How do you grip a surface where greasy leucines and phenylalanines lie among lysines and arginines? A binder has to cover the oily parts without leaving the charges stranded away from water. That is the problem at this site on Protein LURP-one-related 7, from Arabidopsis thaliana, and the binder here is a nanobody. The structures and effects that follow are a model's predictions, plausible but never measured.

Target sequence: MADSETPYHPDPEDLRRIPVDLFASKKLPGLSSGDLGFADSSEHLVFILRKSSSSLKSLLDSSGVPLFSISRLHNGVWELHKGDVEKRKDLVLTVKRTSKRFSKTESEVSFAGESSENLVIKGVPFQKSCTIYSQDSIVAQTSLMYKLRQIYVGRSKFRLTIFPGSIDHSLVVAMVAIFLQG

Starting nanobody: ELQLVESGGGLVQAGGSLTVSCAASGFTFDDYAMGWSRQAPGKERELVAGITSGGSTYYADTVKGRFTISRDNAKNTLYLQMNSLKPEDTAMYYCAADEYFGSEWSDFDYWGQGTQVTVSG

Predicted structure:
């Protein structure tokens, strides 16, 4: 296999050996009112979460191009589709709560199409606590601690650390956004 | 456009119970994280309880086991059931809403005007 699904497998690309941090904030340079931005440590926007006029949300790239649409079904299952909220495209994944004990929540991510391993998300959504697992390996984790300098404008801030692996960062951000609302 | 109106506050004896409510309008209630904060005289505002759009809850340690937050999405109403009330629970109670997330009072963008709860003791 050219790419490893385990985050610990050596990768010849230097960027795949180090974790990536994204910082969520409602107030960042270039961010429109009502949006939630995910920026790098230099405050450059990487992803944007935007609410549509319905209950749907879009995940956009830094240029405002729609990557995914996020919707919640009546039964509490979340769906992620490619592309703009106005044009339904291929279903990418679903997220379903599988356990809730007091404030602790577990959810399962099921990818559409070919059978592949599901991911598990564990945490405390209201406290912005979220860890994504691929089997026993950690894919990504949020941080509740403000020991680092805050991004200047954040009132609803947290750090998302994405560990080296094969899962697209935009999918990770979408899964986190879904889990923390559930 | 967005409105949050609290009600149900009043005077209650120590050890008693009270339910406060928040009627919401002007937005899709189901999509918002909701919370209750309080501000006692001479103190800073604190988040007491919260609930995500998906129903996950949070309680401050000072109220855990005594207070219950709930939402009725069909009625666009947020509730806080307060049991075993203490004089220290005396405060103005504020309903709050945020479109994305909320874990501290400063995370919420929208607020009601508050309802006073006074616990005699």
């Amino acid at each position: 296999m050219a790419d490893s699904e385990t985050p610990y497998h050596p990768d010849p690309e230097d960027l795949r050996r180090i974790p990536v941090d994204l910082f969520a904030s409602k107030k960042l340079p270039g961010l429109s009112s009502g949006d939630l931005g995910f920026a790098d440590s230099s405050e450059h926007l990487v992803f944007i979460l935007r609410k549509s006029s319905s209950s749907l949300k879009s995940l956009l790239d830094s240029s405002g191009v729609p990557l995914f649409s996020i919707s919640r079904l009546h039964n509490g299952v979340w769906e992620l589709h490619k592309g703009d909220v106005e044009k339904r495209k291929d279903l990418v994944l679903t997220v379903k709560r599988t356990s809730k004990r007091f404030s602790k929540t577990e959810s399962e991510v099921s990818f559409a199409g070919e059978s592949s391993e599901n991911l598990v998300i564990k945490g405390v959504p209201f406290q912005k606590s979220c860890t994504i697992y691929s089997q026993d390996s950690i894919v990504a984790q949020t941080s509740l601690m403000y020991k680092l300098r805050q991004i200047y404008v954040g009132r609803s801030k947290f750090r998302l650390t994405i560990f080296p692996g094969s899962i697209d960062h935009s999918l990770v951000v979408a899964m986190v956004a879904i889990f923390l609302q559930g | 456009e967005l409105q949050l109106v609290e009600s149900g506050g009043g005077l209650v004896q120590a050890g008693g119970s009270l339910t406060v409510s928040c009627a919401a309008s002007g937005f899709t209630f189901d999509d918002y994280a909701m919370g209750w904060s309080r501000q006692a005289p001479g103190k800073e505002r604190e988040l007491v309880a919260g609930i995500t759009s998906g129903g996950s809850t949070y309680y401050a340690d000072t109220v855990k086991g005594r207070f219950t937050i709930s939402r009725d999405n069909a009625k666009n109403t947020l509730y806080l059931q307060m049991n075993s009330l203490k004089p220290e629970d005396t405060a103005m109670y504020y309903c709050a809403a945020d479109e994305y997330f909320g874990s501290e009072w400063s995370d919420f963008d929208y607020w009601g005007q508050g309802t006073q709860v006074t616990v005699s003791g």

Numbering runs sequentially along each chain, not by an antibody scheme. At the outset, the nanobody's third binding loop, CDR3, lays Tyr100 and Phe101 against target Leu36 and its neighbors, while CDR2 covers target Pro125 and Phe126. Each mutant is compared with the parent sequence, meaning the best design so far.

What would you expect Phe108→Ile, in CDR3, to do to binding?

Result: Probably nothing, and the parent sequence stays. Isoleucine gives up the ring's contact with target Phe126 and the nanobody shifts, but binder Asp31 finds target Lys51 and Ser54, which may compensate.

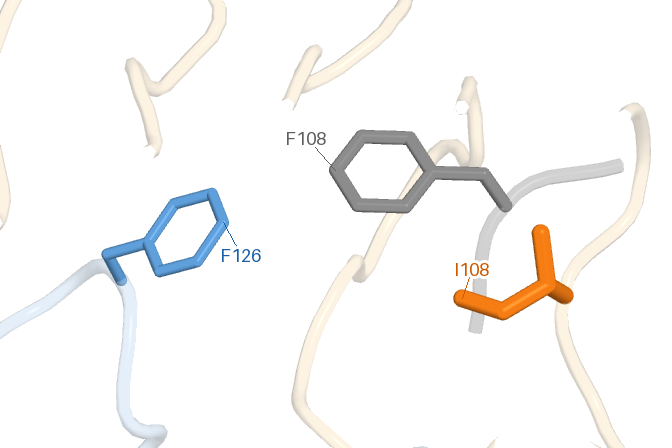
Phe108→Ile beside target Phe126, with the old side chain gray, the new one orange and the target blue. Each close-up shows one of several predicted models, with close polar atoms joined by dashes; some don't hold up in repeat predictions, and the text doesn't count them.

Is the CDR3 mutant Glu99→Thr, Ser103→Glu, Glu104→Tyr a downgrade?

Result: Yes, a large predicted downgrade. Three residues that hardly engaged the target give way to a threonine bonding to target Lys26, a glutamate grazing Lys157 and a tyrosine against Tyr146. These look like gains, so the contacts do not explain the drop.

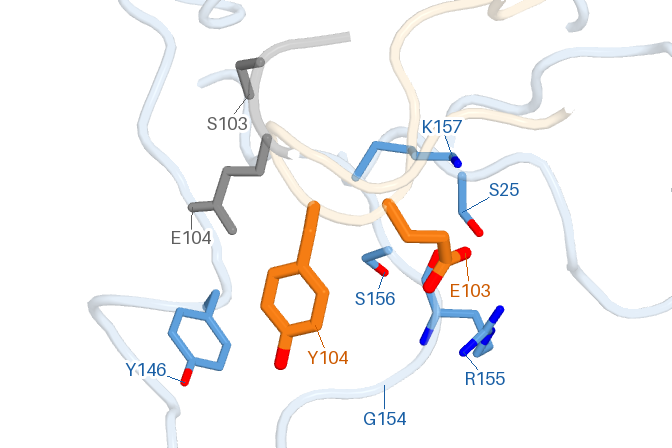
Ser103→Glu and Glu104→Tyr near target Tyr146 and Lys157, with the old binder overlaid on the new pose.

Would Ser103→Leu alone bind more weakly or more strongly?

Result: More weakly, the model predicts. Serine only brushed the target, whereas leucine rests on its Gln127 and Met145. However, binder Tyr100 and Phe101 both lose some packing, so the added bulk may unsettle the loop.

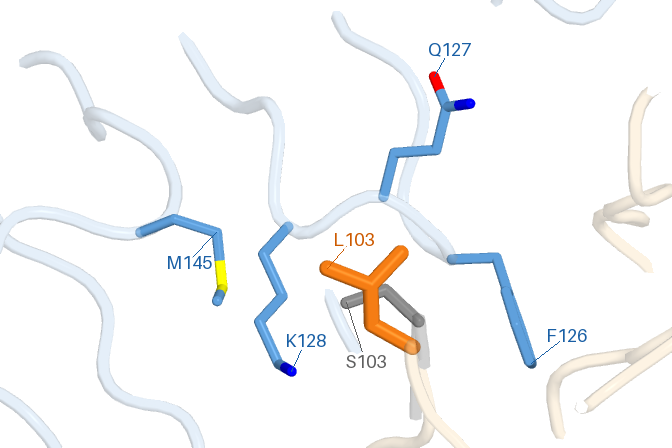
Ser103→Leu among target Phe126, Gln127, Lys128 and Met145.

What should Ser53→Glu in CDR2, with Glu99→Gln and Tyr100→Trp in CDR3, do to binding?

Result: Strengthen it greatly, by prediction, and this becomes the parent sequence. Where serine offered only hydrogen bonds, Glu53 forms salt bridges with target Lys57 and Arg72. Trp100 keeps most of tyrosine's contacts and spreads its larger ring to target Lys26, Arg50 and Lys51. Position 99, formerly a glancing contact, bonds to that same Lys51 through its backbone. Charge pairing and broader packing plausibly both help, though no single mutation can claim the credit.

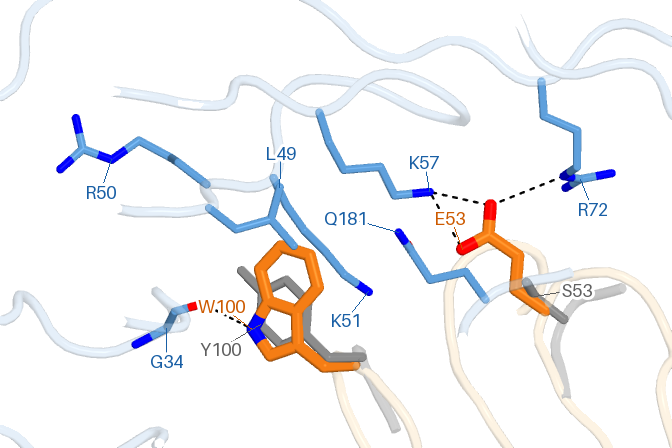
Tyr100→Trp and Ser53→Glu with target Leu49, Arg50, Lys51, Lys57 and Arg72.

Does Gly54→Leu in CDR2, with Ser103→Met, Glu104→Trp and Asp107→Tyr in CDR3, count as a step down?

Result: Yes, a steep one in the model. Trp104 and Tyr107 find packing, but at the cost of a hydrogen bond to target Gln127 and a salt bridge to Lys128. Met103 holds nothing, Leu54 loses glycine's backbone bond to target Gln181, and the nanobody moves. Trading polar partners for bulk seems a poor bargain here.

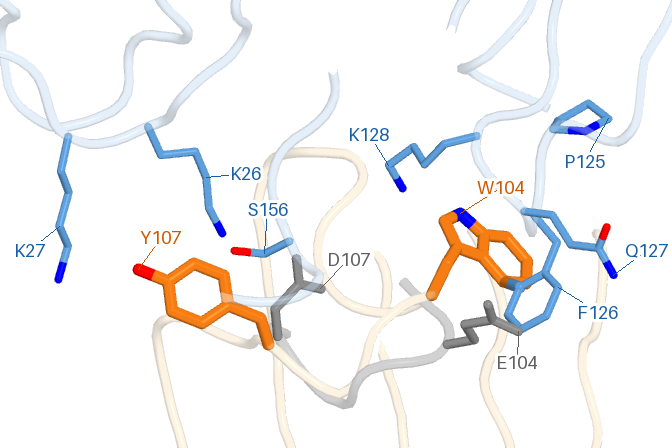
Asp107→Tyr and Glu104→Trp near target Lys26, Phe126, Lys128 and Ser156.

Would a mutant spanning all three loops, Asp30→Trp, Tyr59→Thr, Phe101→Met and Glu104→Phe, hold more loosely or more tightly?

Result: More loosely, according to the prediction. Met101 occupies much the same greasy patch as phenylalanine, and Trp30 and Thr59 add hydrogen bonds. But Phe104 swaps a hydrogen bond to target Gln127 for packing, and binder Glu53 loses its backbone bond to target Gln181. The blame cannot be assigned to one mutation.

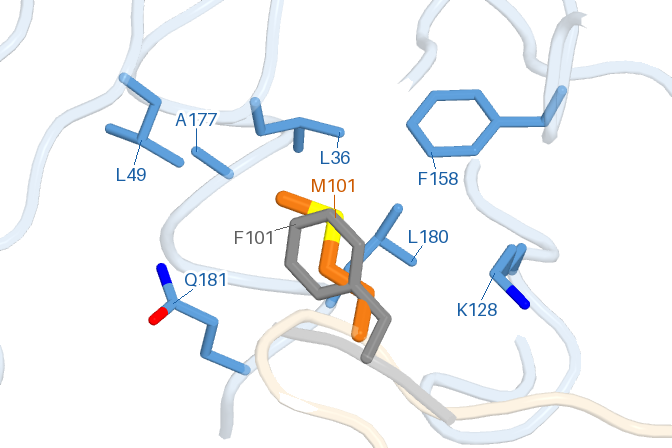
Phe101→Met among target Leu36, Phe158, Ala177 and Leu180.

What do you expect from Phe27→Arg and Gly35→Ala in CDR1, plus Ser103→Tyr, Glu104→Trp and Trp105→Asp in CDR3?

Result: Slightly stronger predicted binding, so all five enter the parent sequence. Tyr103 reaches further than serine, lying against target Phe126 and Gln127 and replacing the hydrogen bond that binder Glu104 made to the latter. Trp104 leans on target Arg149, while the other three new residues make little or no contact.

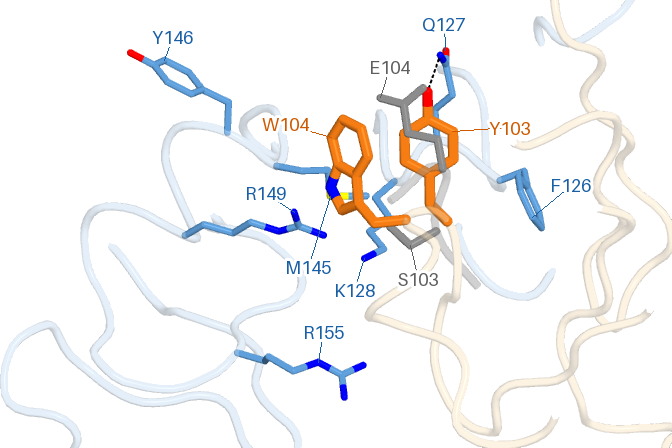
Ser103→Tyr and Glu104→Trp with target Phe126, Gln127 and Arg149.

Is Lys64→Arg in the framework, with Ser106→Gly in CDR3, a downgrade?

Result: No, essentially a lateral move in the model, and it is not kept. Arginine reaches target Phe102 where lysine had no lasting partner, and glycine drops a faint touch on target Arg149. Both contacts appear peripheral.

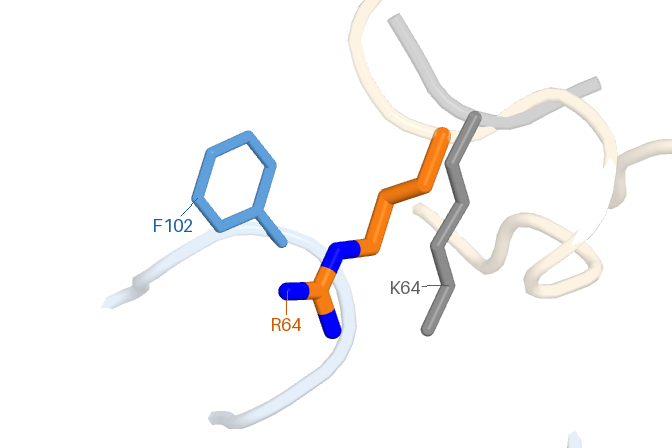
Lys64→Arg beside target Phe102.

Would Tyr103→Thr, Asp105→Ser and Ser106→Gly make binding weaker or stronger?

Result: Weaker, as computed. The short threonine loses tyrosine's packing on target Phe126 and Gln127, along with its hydrogen bond. Binder positions 105 and 106 offer almost no contact before or after.

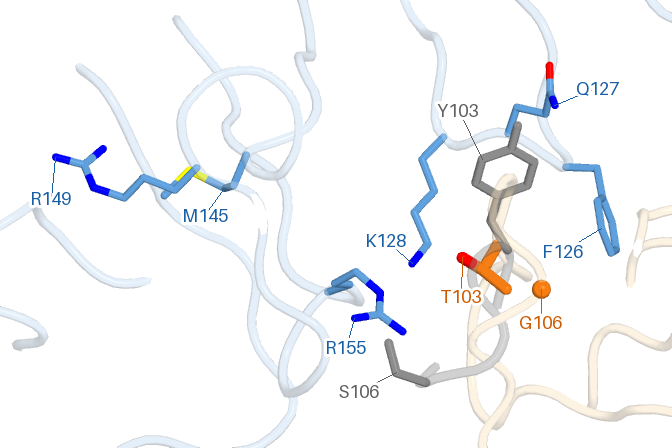
Tyr103→Thr and Ser106→Gly near target Phe126, Gln127 and Arg149.

What happens if Asp105→Ser and Ser106→Gly come with Tyr103→Arg instead?

Result: Predicted binding hardly changes, and the parent sequence stands. Like tyrosine, arginine lies against target Phe126 and hydrogen-bonds to Gln127. Only position 103 separates this mutant from the previous one, which suggests that a polar group there benefits from a long reach.

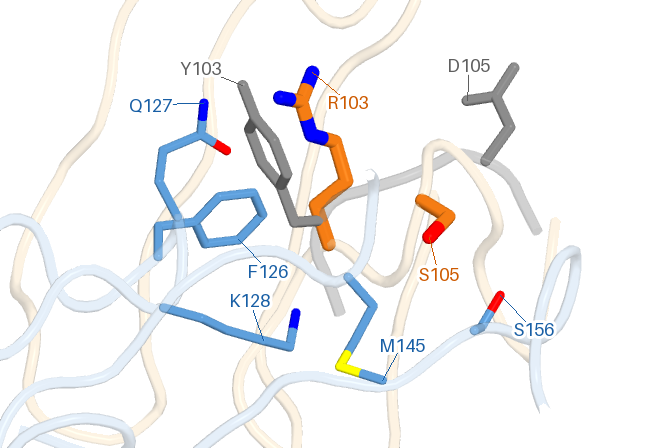
Tyr103→Arg and Asp105→Ser with target Phe126, Gln127, Lys128 and Ser156.

Should Gln99→Asp, in CDR3, be considered a step backward?

Result: No, the prediction is a step sideways, and glutamine stays. Both residues bond to target Lys51 through the backbone, which may be why the swap matters little.

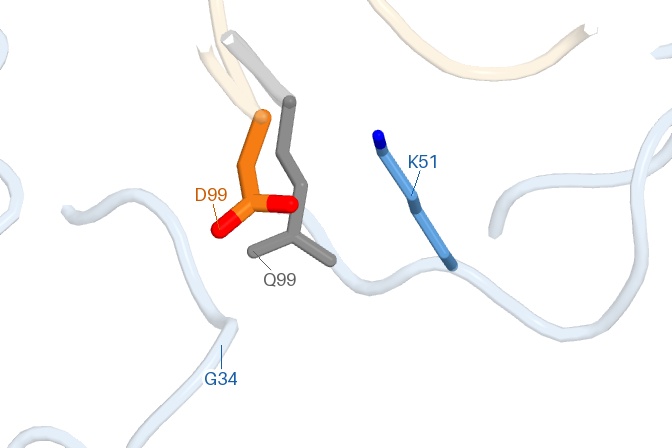
Gln99→Asp beside target Gly34 and Lys51.

Would Lys64→Arg, Tyr103→Glu and Asp105→Ser loosen the grip or tighten it?

Result: Tighten it slightly, the model suggests, giving a new parent sequence. Glu103 leaves tyrosine's partners for salt bridges with target Lys26 and Lys128 and a hydrogen bond to Ser156. Binder Arg64 and Ser105 make little or no contact, so charge pairing is the likeliest explanation, though it is not isolated. Glu103 also appeared in an earlier, much poorer mutant, where it had different neighbors and formed neither bridge.

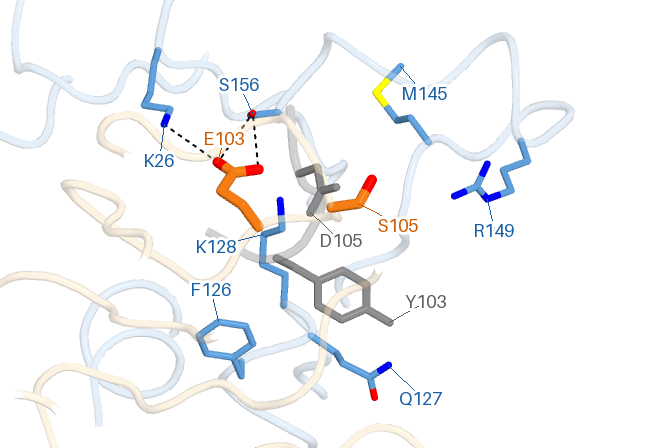
Tyr103→Glu and Asp105→Ser with target Lys26, Lys128 and Ser156.

What might Glu53→Trp, Gly54→Tyr and Tyr58→Leu, all in CDR2, do to binding?

Result: Weaken it severely, by prediction. The new rings find packing, but the salt bridges to target Lys57 and Arg72 disappear, as does glycine's backbone bond to target Arg97. Leu58 lets go of target Phe126 and Gln127, and the nanobody sits differently. This loop may have little room for extra bulk.

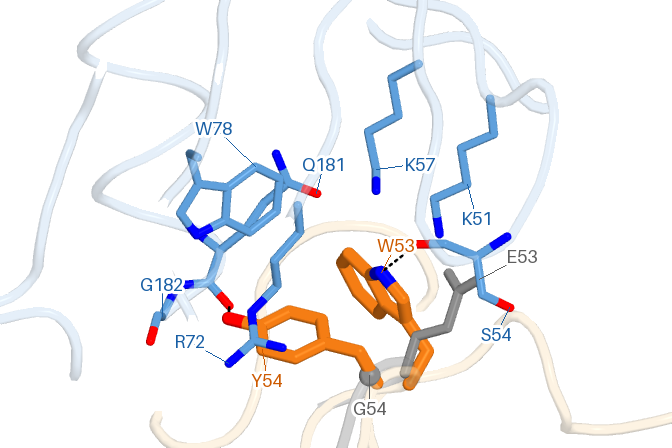
Glu53→Trp and Gly54→Tyr near target Lys57, Arg72, Trp78 and Gln181, with the old binder overlaid on the new pose.

Is the mutant Tyr58→Trp, Arg64→Lys, Ser106→Gly a downgrade?

Result: No, it is computed to be roughly equal, and it is not carried forward. Tryptophan covers target Phe126 and Gln127 as tyrosine did, so either ring seems to serve. Binder positions 64 and 106 had little contact to lose.

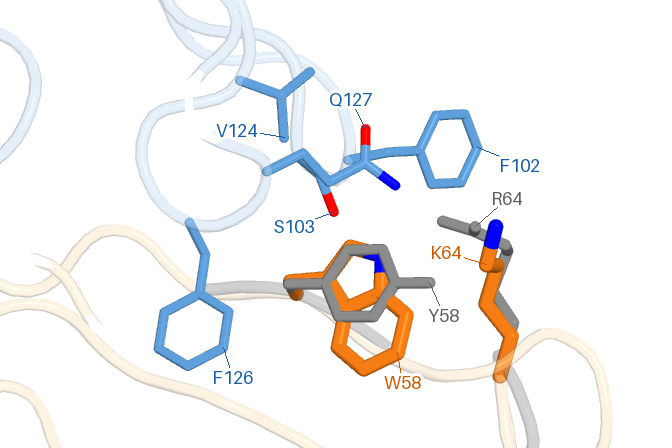
Tyr58→Trp and Arg64→Lys near target Phe102, Phe126 and Gln127.

The best design overall is therefore the one that added Lys64→Arg, Tyr103→Glu and Asp105→Ser, and it is predicted to bind far better than the starting nanobody. Altogether, its new residues are Arg27, Ala35, Glu53, Arg64, Gln99, Trp100, Glu103, Trp104 and Ser105.

Final sequence: ELQLVESGGGLVQAGGSLTVSCAASGRTFDDYAMAWSRQAPGKERELVAGITEGGSTYYADTVRGRFTISRDNAKNTLYLQMNSLKPEDTAMYYCAADQWFGEWSSDFDYWGQGTQVTVSG

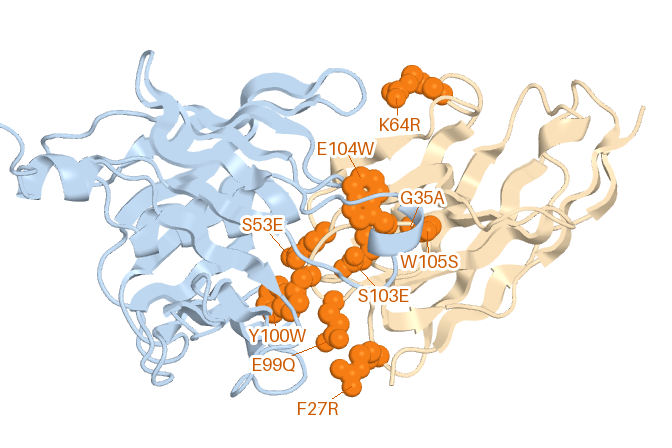
The final complex, with the target pale blue, the binder pale orange and the side chains that differ from the start as orange spheres.

What does this target want? The predictions favor an aromatic center flanked by well-placed acids. Binder Trp100 and Phe101 cover the patch around target Leu36, Leu49 and Phe158. Binder Glu53 pairs with target Lys57 and Arg72, while binder Asp98 and Asp109 pair with target Lys26. Binder position 103 favors a long side chain with a polar end, such as glutamate, tyrosine or arginine, provided the loop lets it reach a partner. In CDR2, the favored designs keep Gly54 for close backbone bonding and an aromatic ring at 58 against target Phe126.

The predictions discourage leucine or threonine at binder position 103, and combinations that crowd positions 53 and 54 or replace paired charges with hydrophobic bulk. On this surface, new packing seems a poor substitute for lost polar partners.